# Antibody side chains at the surface of a DUF1330 protein

The target is a bacterial DUF1330 domain-containing protein.

Target sequence: MTAHVSVQIRIKDRAKLKEYASQAPATVAAHGGRFIVRGNVTEVLSGNADLDVVAMIEFPDAETARRWYNSAEYQALIPIREQGADMVFALVEMP

Starting antibody Fv, with VH and VL each numbered sequentially: VH: QVQLVQSGAEVKKPGSSVKVSCKASGGTFSRYQISWVRQAPGQGLEYLGWIRVYFGSTKYNEKFKGRVTITADKSTSTAYMELSSLRSEDTAVYYCARLIYYGGDDDYRAYWGQGTMVTVSS VL: DVVMTQSPLSLPVTLGQPASISCRSSQSEESGFIVAEYYWFQQRPGQSPRRLIYKASNRDSGVPDRFSGSGSGTDFTLKISRVEAEDVGVYYCMQELNGEYTFGQGTKLEIK

In silico complex, binder last:
Amino acid sequence: MTAHVSVQIRIKDRAKLKEYASQAPATVAAHGGRFIVRGNVTEVLSGNADLDVVAMIEFPDAETARRWYNSAEYQALIPIREQGADMVFALVEMP
Amino acid sequence: QVQLVQSGAEVKKPGSSVKVSCKASGGTFSRYQISWVRQAPGQGLEYLGWIRVYFGSTKYNEKFKGRVTITADKSTSTAYMELSSLRSEDTAVYYCARLIYYGGDDDYRAYWGQGTMVTVSS
Amino acid sequence: DVVMTQSPLSLPVTLGQPASISCRSSQSEESGFIVAEYYWFQQRPGQSPRRLIYKASNRDSGVPDRFSGSGSGTDFTLKISRVEAEDVGVYYCMQELNGEYTFGQGTKLEIK
Repeated sequence: MTAHVSVQIRIKDRAKLKEYASQAPATVAAHGGRFIVRGNVTEVLSGNADLDVVAMIEFPDAETARRWYNSAEYQALIPIREQGADMVFALVEMP
Repeated sequence: QVQLVQSGAEVKKPGSSVKVSCKASGGTFSRYQISWVRQAPGQGLEYLGWIRVYFGSTKYNEKFKGRVTITADKSTSTAYMELSSLRSEDTAVYYCARLIYYGGDDDYRAYWGQGTMVTVSS
Repeated sequence: DVVMTQSPLSLPVTLGQPASISCRSSQSEESGFIVAEYYWFQQRPGQSPRRLIYKASNRDSGVPDRFSGSGSGTDFTLKISRVEAEDVGVYYCMQELNGEYTFGQGTKLEIK
């Protein structure tokens, strides 16, 4: 049962985000994840979210997605991530 | 139709500040992302920063970090760009623009103000 | 950090003939959490710039269909299928990368 992690991104510091983004995708790939959607937000149709980028990461299952997020290699990137952007990660499990 | 109308030309001394206004009409200004771009005489375009009016959030070109401030007043539908510690190389036409649609209406086009000449000379 | 390089910088064209302007980014679109978008602007003599193309290949409303954009990765092209007198001006490419904008140096199109 595949799982998806949605990521809503508001950029704070471009240089810090670039530093995070140079390392984070490799941690996703190491756990069998892949980016299936990525885009600059064209328009916020409704709501109060000041968003720049939306991404969607597919994993084989929710356990794998959780293991990736909680992995030492990913967790180590969170401090630089927080300097570069505000990100909301949501895990969805598909039938 | 959206219009962006800027304040008039300014002559400034080195070390001073300038504040250029950009008044919007014909759309929903409170939902706009307004960008500022300059063009030195005979030169190309250079980005300064932007503001998302609804959120008040800003982003600045690192080249101008600490010298540029962008604000907006929803009640007057006016955005402002202030550049401090002026130098002769800051002599340029300064444009406000809606370069990137971020909401506000069904008109997805980009719009540019007429430009404001700022001359920095001693 | 990002440099956008246009070629040619000067482009004399015979009326009715095609024109092509190249733009190259010093950095490719980064995967994962980084997204780059590309734009083309026209500045006629004495006027404010005007956007022609957004997101590499989409023509703005009201832009004649003789203008087209294409490209991927780091290499982008603006084409004018048949140059008209009103096309005289300077053309700029621009990269939007994570909320930062970088313009190319401009290409001056003139009728020879």

Every structure and every effect on binding described here comes from a computer prediction, not from a measurement.

## The heavy-chain loops at target Glu43 and Asp50

The first candidate, VH Gly103Lys, roughly ties with the starting design on predicted affinity. Glycine at this CDR-H3 position only grazes target Glu43. Lysine could in principle pair with that acid, but its contact is just as marginal, so glycine stays.

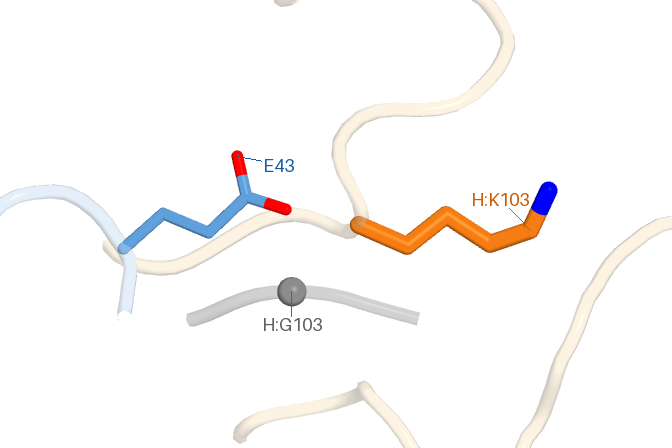
VH Gly103Lys beside target Glu43, with the old side chain in gray, the new one in orange and the target in blue. The close-ups each come from a single predicted structure, whose polar contacts are dashed; the text goes by what most predictions agree on, which may be fewer bonds.

VH Ser57Asn is predicted to be a worse binder than the starting design. The serine, in CDR-H2, hydrogen-bonds to target Asp50. Asparagine may be too long for that spot, although the variant cannot be placed reliably enough to tell.

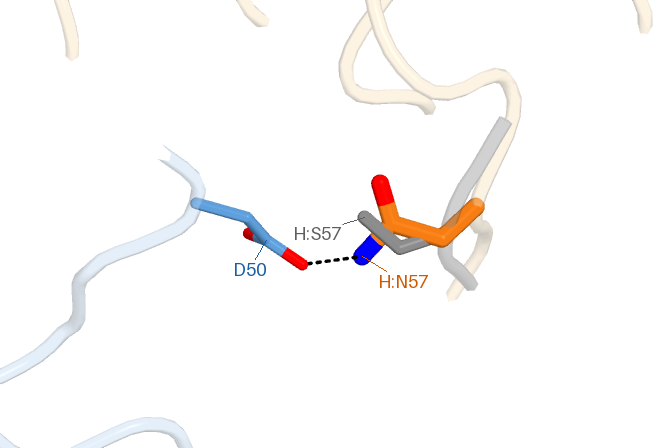
VH Ser57Asn with target Asp50.

VH Phe55Ile performs worse than the starting design in the model. The phenylalanine ring, also in CDR-H2, rests against the target loop of Asn48, Ala49 and Asp50. With isoleucine no dependable binding arrangement emerges, perhaps because a branched side chain cannot replace the ring's flat face.

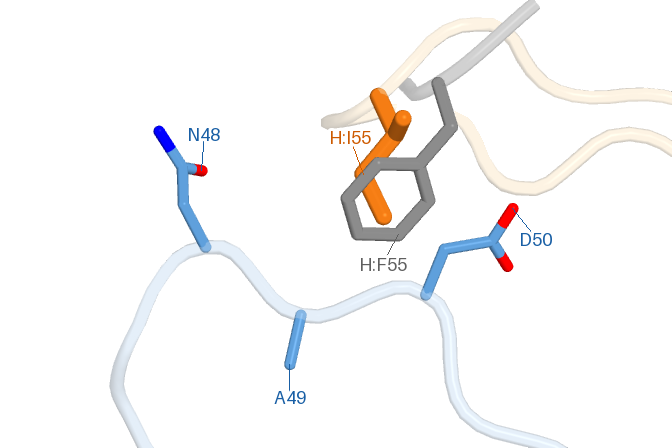
VH Phe55Ile with target Asn48, Ala49 and Asp50.

## CDR-L3 at target Asn40

With VL Glu96Tyr, computed affinity improves over the starting design. Glutamate hardly reaches target Asn40, whereas tyrosine packs against it, probably offering the amide a broader surface. Elsewhere, VH Phe55 picks up target Val44 and the backbone of VL Glu29 bonds to target Arg38, while VL Asn98 loses target Ile11. This candidate becomes the best design so far.

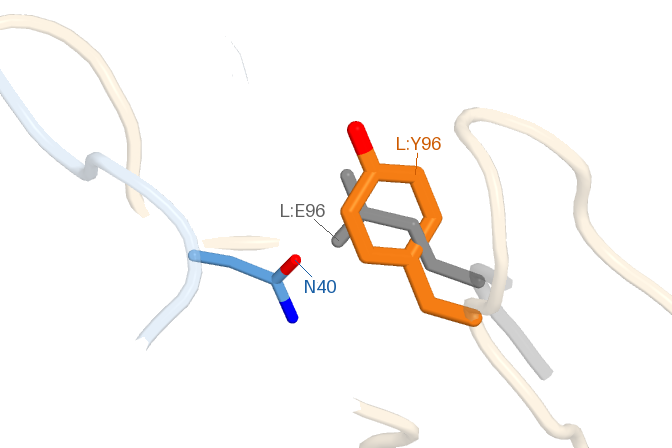
VL Glu96Tyr with target Asn40.

## CDR-H2 and CDR-H3 along target Thr42 to Asp50

Modeling VH Ser57Leu + VH Tyr101Leu greatly destabilizes the complex relative to the best design so far. Before the change, VH Ser57 bonds to target Asp50 and VH Tyr101 lies against target Thr42; afterward, the antibody's position is uncertain. Leucine cannot supply serine's hydrogen bond, which is a plausible cost, but the two effects cannot be separated.

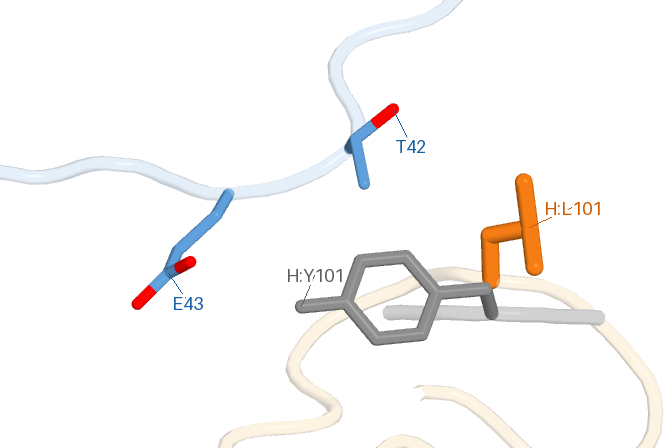
VH Tyr101Leu with target Thr42 and Glu43.

Against the best design so far, VH Phe55Gly loses on predicted affinity. The ring covers target Val44, Asn48, Ala49 and Asp50, while glycine makes no lasting contact. Neighboring VH Tyr54 takes up target Asn48, apparently without making up the difference.

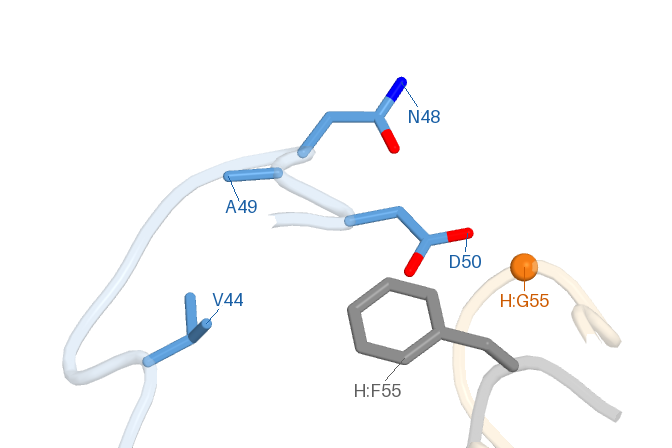
VH Phe55Gly with target Val44, Asn48, Ala49 and Asp50.

## CDR-L1 and the target's hydrophobic pocket

VL Phe33Tyr is expected to bind less well than the best design so far. Phenylalanine sits in a pocket lined by target Val7, Ile9, Tyr20, Ala24, Pro25, Phe35, Met87 and Phe89. Tyrosine gains a hydrogen bond to target Tyr20 but gives up packing on target Ala24, Pro25, Met87 and Phe89. The added hydroxyl seems to fit poorly in such greasy surroundings.

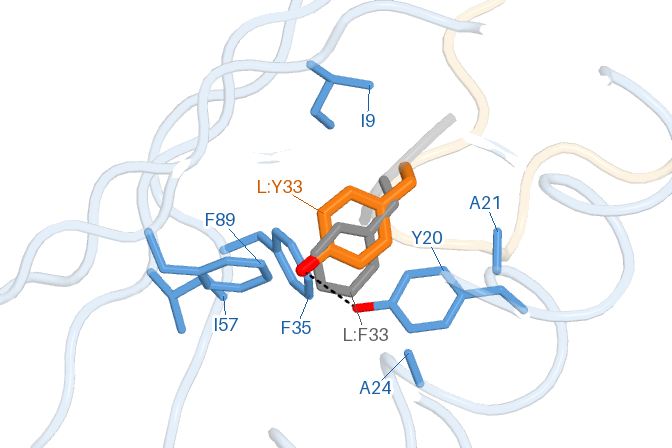
VL Phe33Tyr among target residues including Ile9, Tyr20, Phe35 and Phe89.

VL Phe33Gly performs far worse in the prediction than the best design so far. Glycine removes the side chain that fills the pocket, and the antibody no longer settles into a trustworthy position. That suggests the ring serves as an anchor.

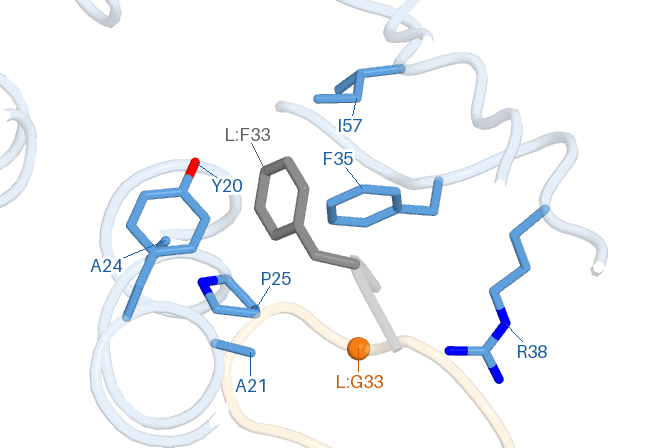
VL Phe33Gly, overlaid on the earlier design's pose, near target Tyr20, Ala24, Pro25 and Phe35.

With VL Phe33Val, computed affinity declines relative to the best design so far. Of all the residues lining the pocket, valine holds on to target Ile9 alone. Being hydrophobic appears insufficient without the ring's reach, and phenylalanine stays.

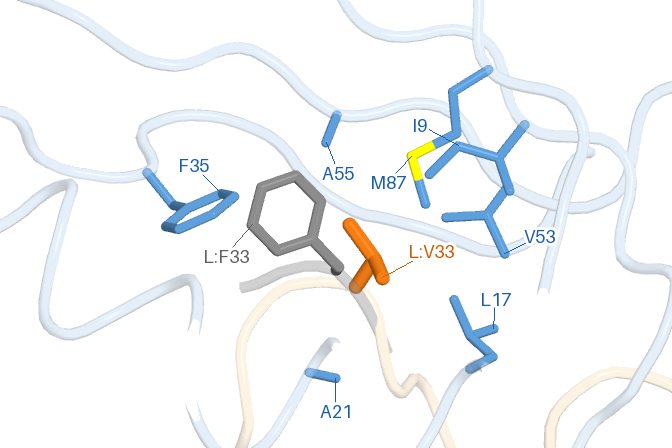
VL Phe33Val among target residues including Ile9, Leu17, Phe35 and Met87.

## The heavy-chain loops and target Val44

When VH Tyr32Trp + VH Tyr101Gly is modeled, the complex is more stable than with the best design so far. Neither aromatic residue at VH 32, in CDR-H1, touches the target consistently, and glycine at VH 101 gives up most of the tyrosine's contact with target Thr42. The substituted residues' own contacts therefore do not explain the gain.

Nearby, however, VH Arg31 now packs against target Glu43 and Val44, and its hydrogen bond to the latter becomes backbone to backbone. The loops may be seating differently, though neither substitution can be credited alone. Both are carried forward.

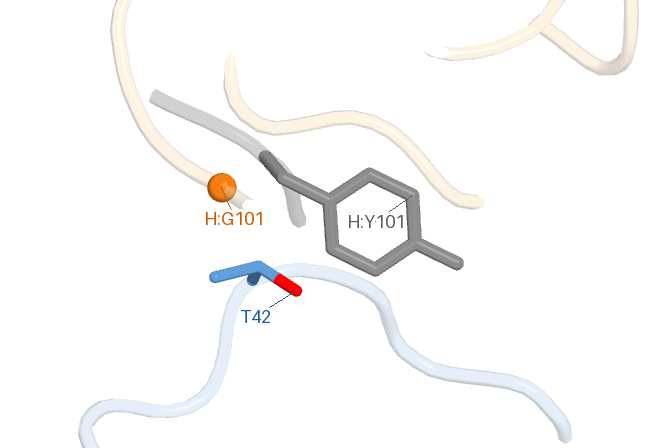
VH Tyr101Gly beside target Thr42, with the earlier binder overlaid on the variant's pose.

On this background, VH Ser57Asn loses heavily to the best design so far on predicted affinity. Asparagine keeps the hydrogen bond to target Asp50, but VH Arg52 loses its salt bridge to that acid, and both VH Arg52 and VH Phe55 come away from target Val44. Serine's small size probably lets it bond without disturbing its neighbors.

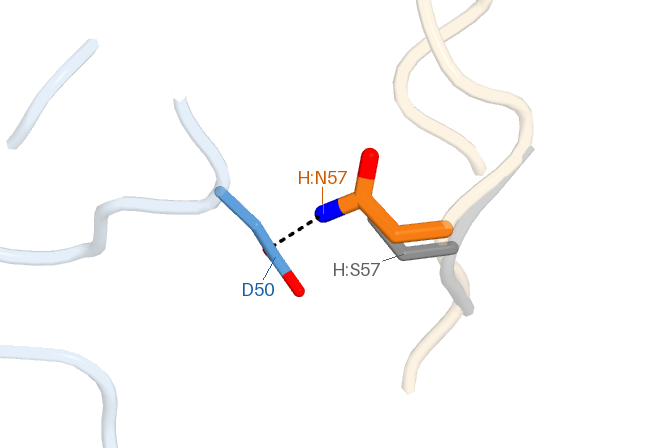
VH Ser57Asn beside target Asp50.

VH Arg31Asn is predicted to be about as good a binder as the best design so far. Asparagine drops target Leu45 but preserves the packing on target Glu43 and Val44, along with the backbone hydrogen bond. The main chain may matter more here than the charge. Arginine is retained.

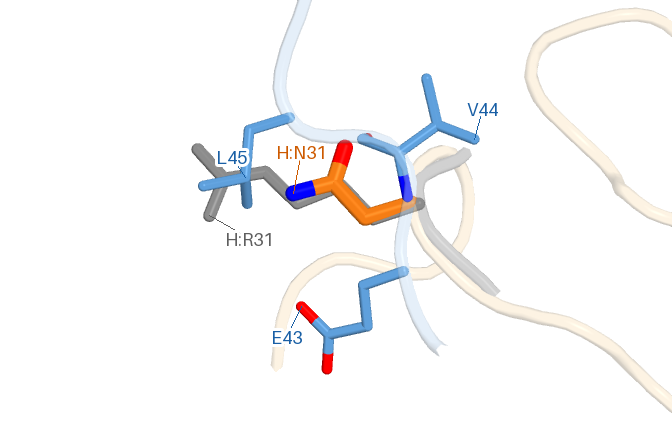
VH Arg31Asn with target Glu43, Val44 and Leu45.

VH Phe55Ile + VL Phe33Val fares far worse in the model than the best design so far. Isoleucine keeps target Val44 and Asp50 but loses Asn48 and Ala49, while valine replaces broad pocket packing with contacts to target Ile9 and Leu17. VH Arg31 also loses its backbone bond to target Val44. Each substitution is unfavorable alone on an earlier background, so both probably contribute.

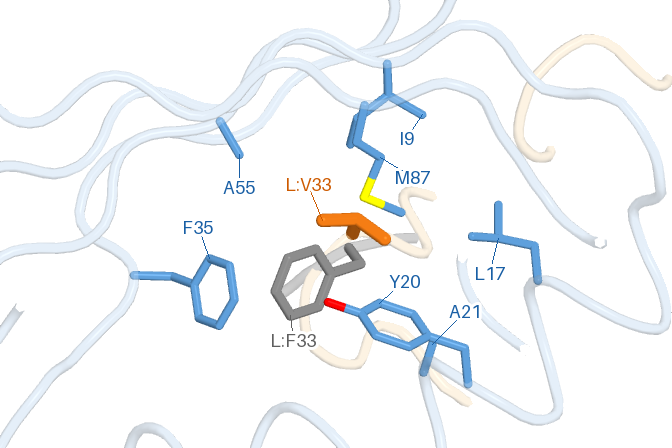
VL Phe33Val among target residues including Ile9, Leu17, Tyr20 and Phe35.

## CDR-L3 at target Arg14

With VL Asn98Met, computed affinity rises above that of the best design so far. Asparagine leans only on target Arg14. Methionine keeps that contact, reaches target Ile11 and Leu17, and adds a hydrogen bond from its own backbone to the arginine. A flexible nonpolar side chain likely suits those hydrophobic neighbors better than a short amide does. VH Ile100 also gains contact with target Thr42, and the substitution is carried forward.

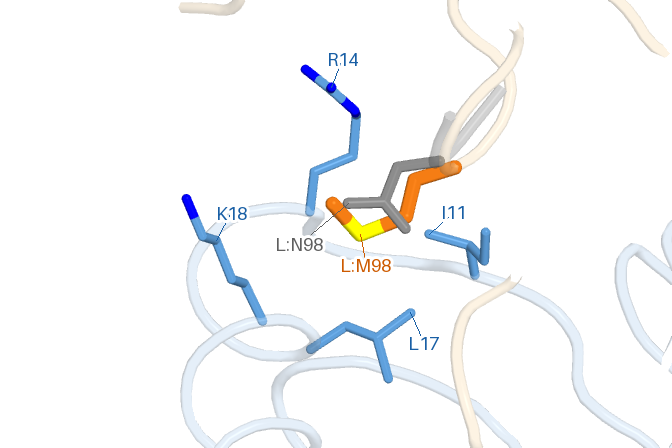
VL Asn98Met with target Ile11, Arg14, Leu17 and Lys18.

## CDR-H2 around target Gly47

Modeling VH Tyr54His leaves the complex about as stable as with the best design so far. Histidine loses the packing on target Gly47 but still bonds to its backbone and lies against target Val44 and Ser46. Either polar ring seems able to do the job, and tyrosine stays.

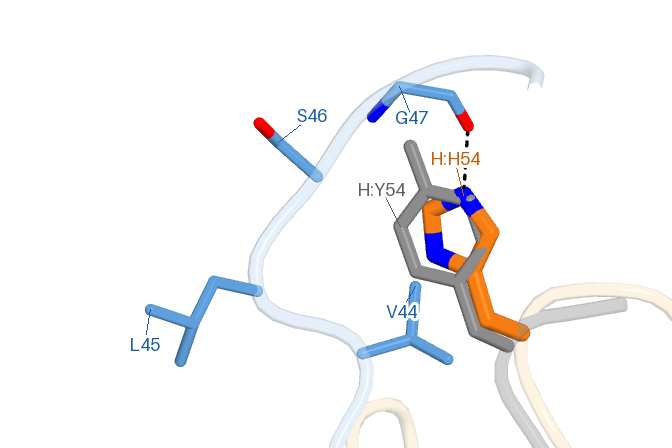
VH Tyr54His with target Val44, Leu45, Ser46 and Gly47.

VH Phe55Thr + VL Gln27Tyr loses to the best design so far on predicted affinity. Threonine retains only target Val44 from the ring's footprint, and in CDR-L1 tyrosine trades glutamine's hydrogen bond to target Lys18 for packing. The salt bridge from VH Arg52 to target Asp50 disappears too. The result matches the other replacements of VH Phe55, but the light-chain substitution may share responsibility.

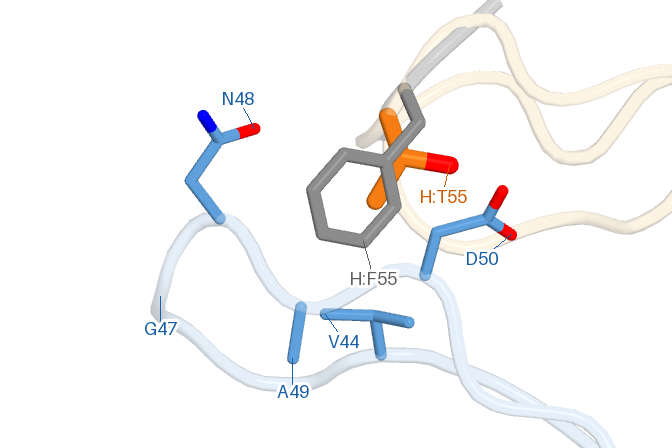
VH Phe55Thr with target Val44, Gly47, Asn48, Ala49 and Asp50.

## The whole interface

The best design overall carries VH Tyr32Trp + VH Tyr101Gly + VL Glu96Tyr + VL Asn98Met. Its interface is modeled with confidence, and it is predicted to bind far better than the starting design.

Final sequences: VH: QVQLVQSGAEVKKPGSSVKVSCKASGGTFSRWQISWVRQAPGQGLEYLGWIRVYFGSTKYNEKFKGRVTITADKSTSTAYMELSSLRSEDTAVYYCARLIGYGGDDDYRAYWGQGTMVTVSS VL: DVVMTQSPLSLPVTLGQPASISCRSSQSEESGFIVAEYYWFQQRPGQSPRRLIYKASNRDSGVPDRFSGSGSGTDFTLKISRVEAEDVGVYYCMQYLMGEYTFGQGTKLEIK

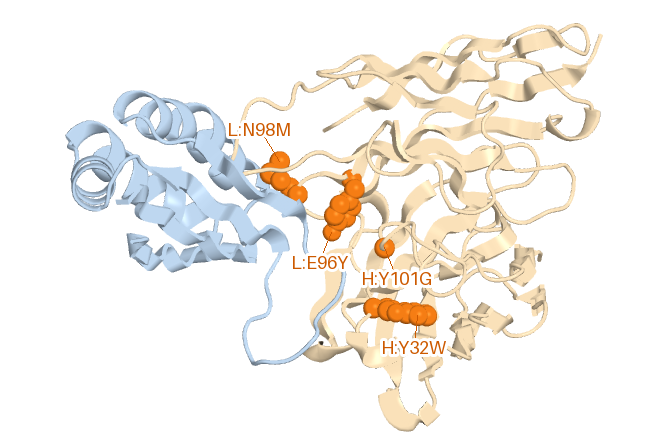
The final complex, with the target in pale blue, the binder in pale orange and side chains that differ from the start as orange spheres.

The predictions favor a binder built around two phenylalanines: VL Phe33 in the hydrophobic pocket and VH Phe55 across the target loop from Val44 to Asp50. Beside the latter, they favor a small hydrogen-bond donor, VH Ser57, that leaves VH Arg52 paired with target Asp50 and Asp52. In CDR-L3 they reward fuller packing, with tyrosine at VL 96 against target Asn40 and methionine at VL 98 against target Ile11, Arg14 and Leu17.

There is more freedom at VH 31 and VH 54, where the tolerated alternatives preserve hydrogen bonds to the target backbone. VH 101 can do without a side chain, at least alongside VH Trp32, and lysine at VH 103 brings no clear benefit. The models argue against shrinking either phenylalanine, adding a hydroxyl to the one in the pocket, or enlarging VH Ser57, even with a residue that keeps its hydrogen bond.